Mutating a nanobody against the chemotaxis protein CheW

The nanobody covered a patch of CheW, a chemotaxis protein from Methylophaga sp., built mostly from beta strands, with a little helix and loop. Leucine, isoleucine, valine, proline and aromatic side chains made much of this surface nonpolar, with a few polar residues among them.

The target sequence was: MSDLKQIADHENALDLYFNDMFAEPMHDIVTSQAKHVTKDDHSTAFQALLIDINGLQLAIRTEEVKAILPWPETSLEQTPDTAHNELVMGLYNYASQQLKVINTANIVLPLEHRHNLATPSFLIIIGQGNFALSCHKINTVINLLPEDIRWRKNMTSRPWLAGIAMKKNCSIVSLDGLVNLLSPINLA

The starting nanobody was: QVQLQESGGGLVQAGGSLRLSCAASEHNRFIFIAGWFRQAPGKEREFVAAIDTVRGSTYYADSVKGRFTISRDNAKRTQYLQMSSLKPEDTAVYYCAAQQYDTGDLSPERFDYWGQGTQVTVSS

This is the structural model for those sequences.
């Protein structure tokens, strides 16, 4: 079965976007430091939480999920740092900790698919408990076999994307790659 | 509008075993905590067991530790309560329950969805 046929059954524009991901970096200079964020656990089965971002299904390793909260009823806090970073939606205070809320859609979706997005429904607390993903829908937990994943070898573009599981119609998230994208670019 | 439905209750002799199941009526609603409570006549509803559906951590009331095992089949969106070494004091109506979000505690008021209950009777 060809890669184009498997991807095209999901969503044409998004499938074509991800079909090209291994050949064309989006921003070569920005992603150079992300090559070392990929975890070397390609050999073992794992469980993943499936989430949905405007039709794009992402898989997050369950060991990286710390909590799942409802989307806040109040506006997120803004600081000068968050206002200058389109990848962050703001700050949220939870359990005496301040969470940086990641704009997941602005990271994972092509620009043309970022229009008219509904308000997210969930915050997914990840990592050390200092970041949260914005998310519209949580599907279920699945088991993933590493042989069913097309792992990326070069992650300089889209360092958040570790691989694709075509049979499960999902993209495997690199948490370290995603968090590293939030750092400001040092170039003048 | 998740509706939960228990099954597997019945009459069993002391020392026996029983397995309860709980199925959801709406399969697209995510459940973070799956749990079991019970209520004997004239008593308040009490916590029995719970499982974090994402990380697999389990929690048990002291009265059932070592005798009851909670499990979750995420593919079927079903939780189970395996009850062993049953005692007459385990006689109660057993309710499955669920939290959609992390609420930080397992008290009954923190559970969003409840089943109708299934009777478990342990004869002496």

All structures and outcomes here were computed predictions, and none was tested by experiment. Residues are numbered sequentially along each chain, not by an antibody scheme. Each mutant was made from the working design, meaning the best so far, and compared with it.

The first mutant was F30P+R110E. The binder's F30, in CDR1, lay against target L49, I68 and I138, while R110, in CDR3, had no steady contact with CheW. The pair was predicted to bind worse and was dropped. No reliable bound pose emerged. Proline removes an aromatic ring and restricts the backbone, and glutamate reverses a charge, but this mutant could not separate those effects.

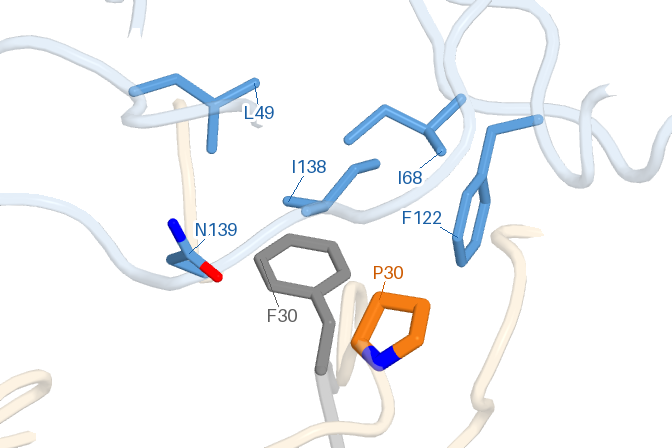
F30P is laid onto the earlier design's pose near target L49, I68 and I138, with the old side chain gray, the new one orange and target residues blue. Throughout, dashed lines are the polar contacts of just the one model drawn; a bond that most other predictions lack is treated as absent in the text.

V54I lengthened a CDR2 valine that rested on target T62 and V65. The mutation was computed to be unfavorable, so valine stayed. The nanobody could not be placed with confidence. Isoleucine is also nonpolar and beta-branched but is one carbon larger, which suggested that room here was limited.

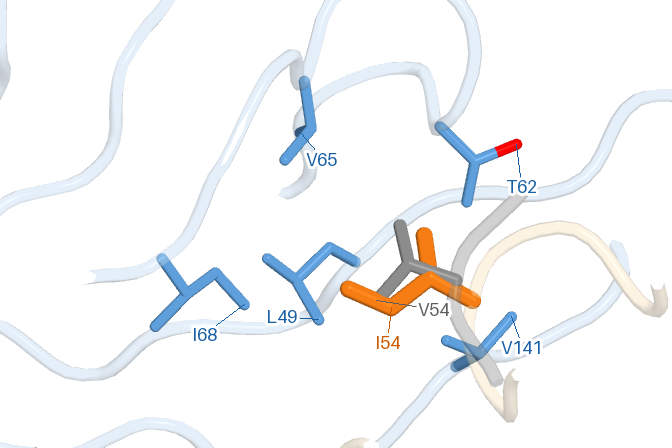
V54I is shown among target L49, T62, V65, I68 and V141.

In CDR3, Y101S replaced a tyrosine that packed against target L69, P70 and F122. Predicted binding was worse, and the tyrosine was kept. The mutant had no dependable pose, but a small, polar serine probably could not cover the nonpolar surface that the ring had spanned.

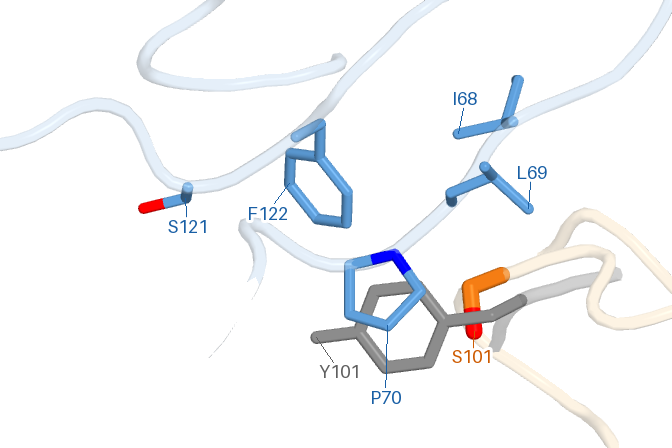
Y101S is shown beside target L69, P70 and F122.

F30L+D102T changed both the binder's ring on target L49, I68 and I138 and a CDR3 aspartate whose backbone hydrogen-bonded to that of target I68. The combination was computed to be unfavorable and was set aside. Its placement was too uncertain for contacts to be read. Leucine is smaller than phenylalanine, and threonine trades a charge for a beta branch; either could have mattered.

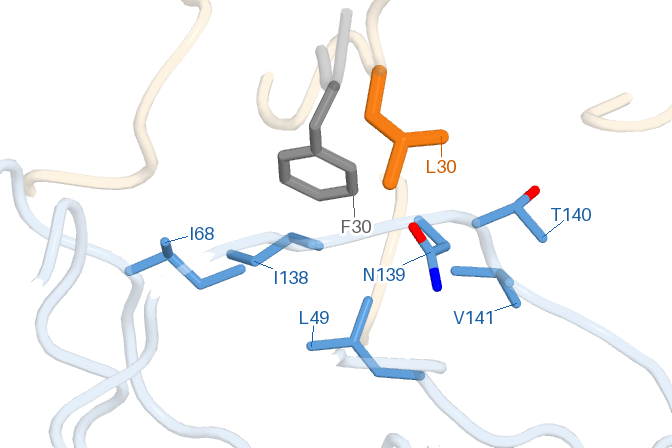
F30L is shown with target L49, I68 and I138 through V141.

D52S removed a negative charge from a CDR2 position that made no lasting contact with the target. This mutant was predicted to bind better and became the working design. S52 had no steady contact either, but CDR1 settled differently: the binder's F30 left target L49, I68 and I138 for T140 and V141, and its F32 gained target I138. The benefit was presumably indirect, perhaps through the way the neighboring loops sat together.

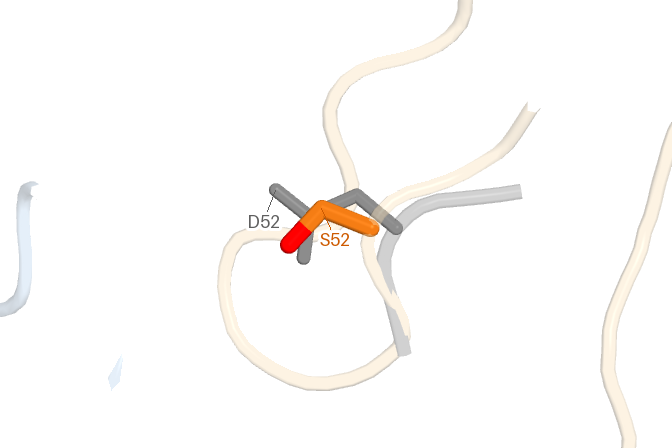
D52S is shown with no target residue near enough to draw.

F30Y added a hydroxyl to the binder's ring that now lay on target T140 and V141. Predicted binding was essentially unchanged, and the working design kept phenylalanine. Y30 touched target T140 but not V141, which suggested that the ring's contact with V141 was worth little.

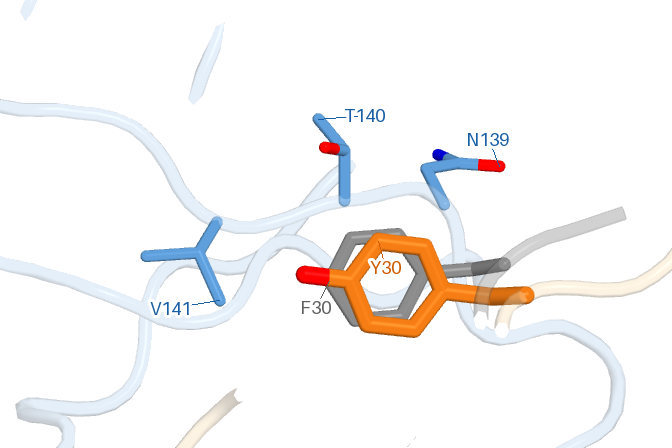
F30Y is shown next to target N139, T140 and V141.

D102G removed the side chain of the CDR3 aspartate, which by now packed against target I68 as well as bonding to its backbone. The mutation was computed to be unfavorable and was not kept. G102 preserved the hydrogen bond but lost the packing. The binder's F30 returned to target L49, I68 and I138 and left V141, while its F32 lost target I138 and its V54 lost target L49. Glycine can supply the same backbone bond, but its flexibility may have loosened CDR3 and shifted the wider fit.

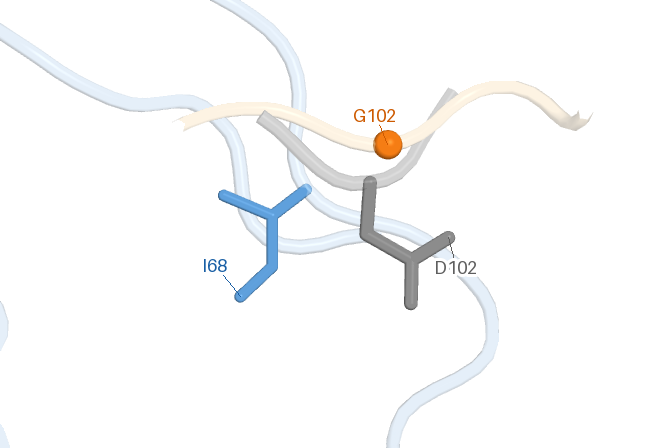
D102G is shown with target I68.

F30P was then made alone, replacing the CDR1 ring on target T140 and V141. It was computed to be favorable and joined D52S in the working design. P30 only grazed target I138 and N139, so added packing did not explain the gain; proline may instead have held CDR1 in a useful shape. The earlier loss with F30P+R110E could therefore have come from R110E, or from proline behaving differently while the binder still had D52.

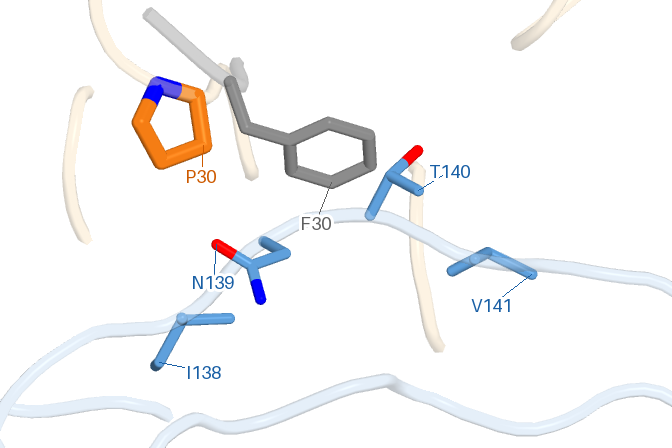
F30P is shown alongside target I138, N139, T140 and V141.

R55F put an aromatic ring in place of a CDR2 arginine that lay along target V65 and K66 and hydrogen-bonded to the K66 backbone. The mutant was predicted to bind far worse, and arginine stayed. No trustworthy pose was found. Arginine offers a long, flexible stem tipped with hydrogen-bond donors, a combination that a rigid, nonpolar ring probably could not replace.

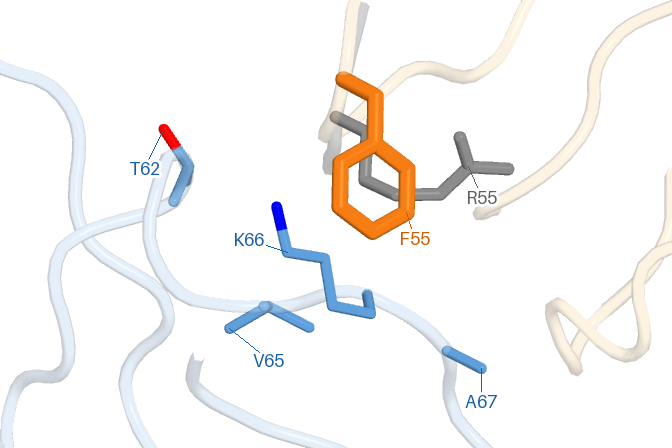
R55F is shown near target T62, V65, K66 and A67.

P30I+V54I placed isoleucine in both CDR1 and CDR2. The binder's P30 had brushed target I138 and N139, while its V54 was by now nestled among target L49, T62, V65, I68 and V141. The pair was computed to be strongly unfavorable and was discarded. I30 packed against target I138, N139 and T140. I54 kept target T62 and V65 and hydrogen-bonded to T62 through its own backbone, but lost L49, I68 and V141. The binder's R55 also stopped packing against target V65 and K66. Together with the earlier V54I result, this suggested that isoleucine fitted the valine's niche poorly, although losing the proline may have added to the cost.

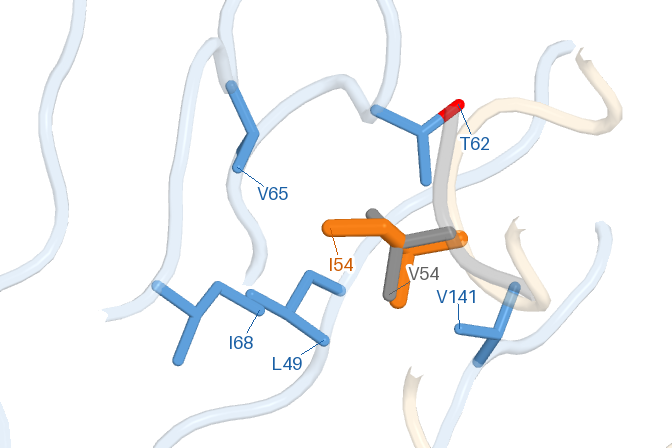
V54I is shown with target L49, T62, V65, I68 and V141.

R55V+T103D altered the binder's arginine on target V65 and K66 and a CDR3 threonine resting on target L69. Predicted binding was much worse, and neither mutation was carried forward. V55 only skimmed target T62 and V65, with no bond to K66, and D103 made glancing contact with target I68 and L69. The binder's P30 gained packing on target I138, but its V54 lost target L49 and its D102 stopped packing against target I68. Valine was probably too short, and a carboxylate may have suited the nonpolar L69 poorly, but their shares of the loss were unknown.

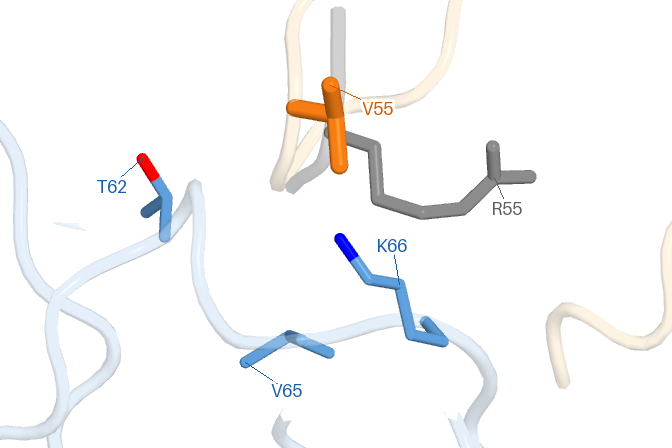
R55V is shown beside target T62, V65 and K66.

D102F+T103M enlarged adjacent CDR3 residues: the aspartate that bonded to and packed against target I68, and the threonine on target L69. This mutant was computed to be highly unfavorable, leaving the working design as it was. It could not be positioned reliably. Although both new side chains were nonpolar, their bulk may have kept the CDR3 backbone from reaching the target strand.

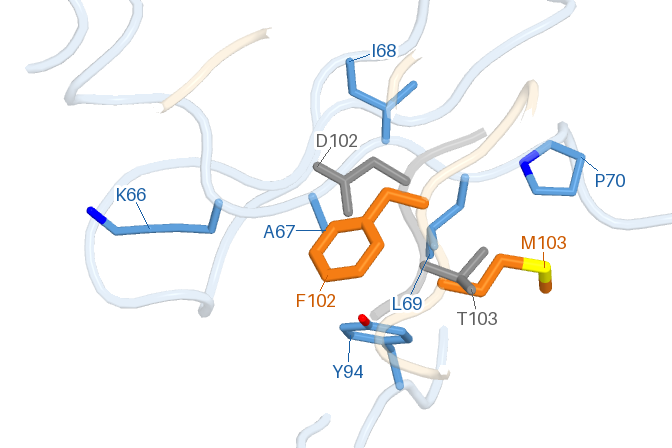
D102F+T103M is shown with target K66 through P70 and Y94.

F32M exchanged a CDR1 ring touching target I68, F122 and I138 for a flexible chain. The mutant was predicted to bind far worse, so phenylalanine remained. M32 still reached target I68 and I138 but not F122. The size of the loss suggested that the contact between aromatic side chains, or the ring's rigid shape, mattered beyond simple hydrophobicity.

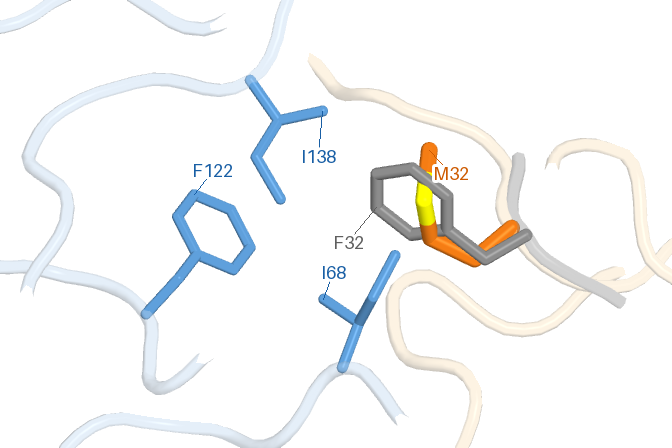
F32M is shown among target I68, F122 and I138.

N28S+P108E changed a CDR1 asparagine and a CDR3 proline, neither in steady contact with CheW. The pair was computed to be favorable, and both entered the working design. Neither new residue engaged the target consistently, and the binder's D102 lost its packing against target I68. The contacts did not explain the gain, and neither mutation could be credited alone.

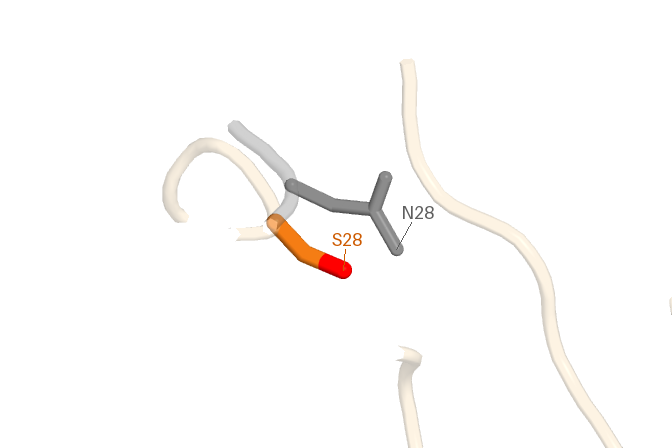
N28S is shown without target residues, as none lies close enough.

R55L substituted leucine for the CDR2 arginine, which still lay against target V65 and K66, though now without the hydrogen bond. Binding was predicted to be far worse, and the mutation was rejected. L55 made only faint contact with target T62 and V65. Like valine, it did not reach K66, consistent with a need for arginine's length, its charged tip, or both.

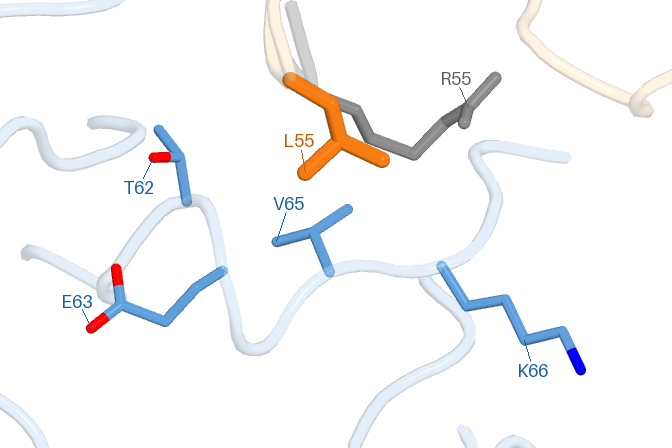
R55L is shown near target T62, E63, V65 and K66.

The best design overall carried N28S+F30P+D52S+P108E. It had a confidently modelled interface and was predicted to bind far better than the starting nanobody.

Its sequence was: QVQLQESGGGLVQAGGSLRLSCAASEHSRPIFIAGWFRQAPGKEREFVAAISTVRGSTYYADSVKGRFTISRDNAKRTQYLQMSSLKPEDTAVYYCAAQQYDTGDLSEERFDYWGQGTQVTVSS

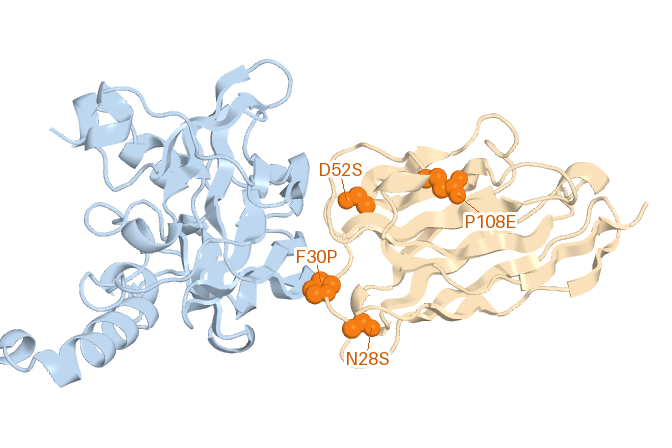
The whole final complex is shown with the target pale blue, the binder pale orange and the side chains that differ from the start as orange spheres.

The gains came from binder positions that ended with little or no target contact: the predictions favored serine at 52, proline at 30 in a design with that serine, and N28S+P108E as a pair. The interface itself was carried by residues present from the start. There the predictions favored aromatic rings at binder positions 32 and 101, with F32 on target I68, F122 and I138 and Y101 on target L69, P70 and F122. In CDR2 they favored a compact valine at 54, among target L49, T62, V65, I68 and V141, and a long arginine at 55, along target V65 and K66. In CDR3 they also favored keeping D102, bonded backbone to backbone with target I68, and T103, against target L69.

The predictions disfavored giving up either of those rings, enlarging the binder's V54, replacing its R55 with a nonpolar residue, putting glycine at 102, or adding bulk at 102 and 103 together. Although this face of CheW was largely nonpolar, they favored side chains of the fitting size and shape over extra hydrophobic bulk.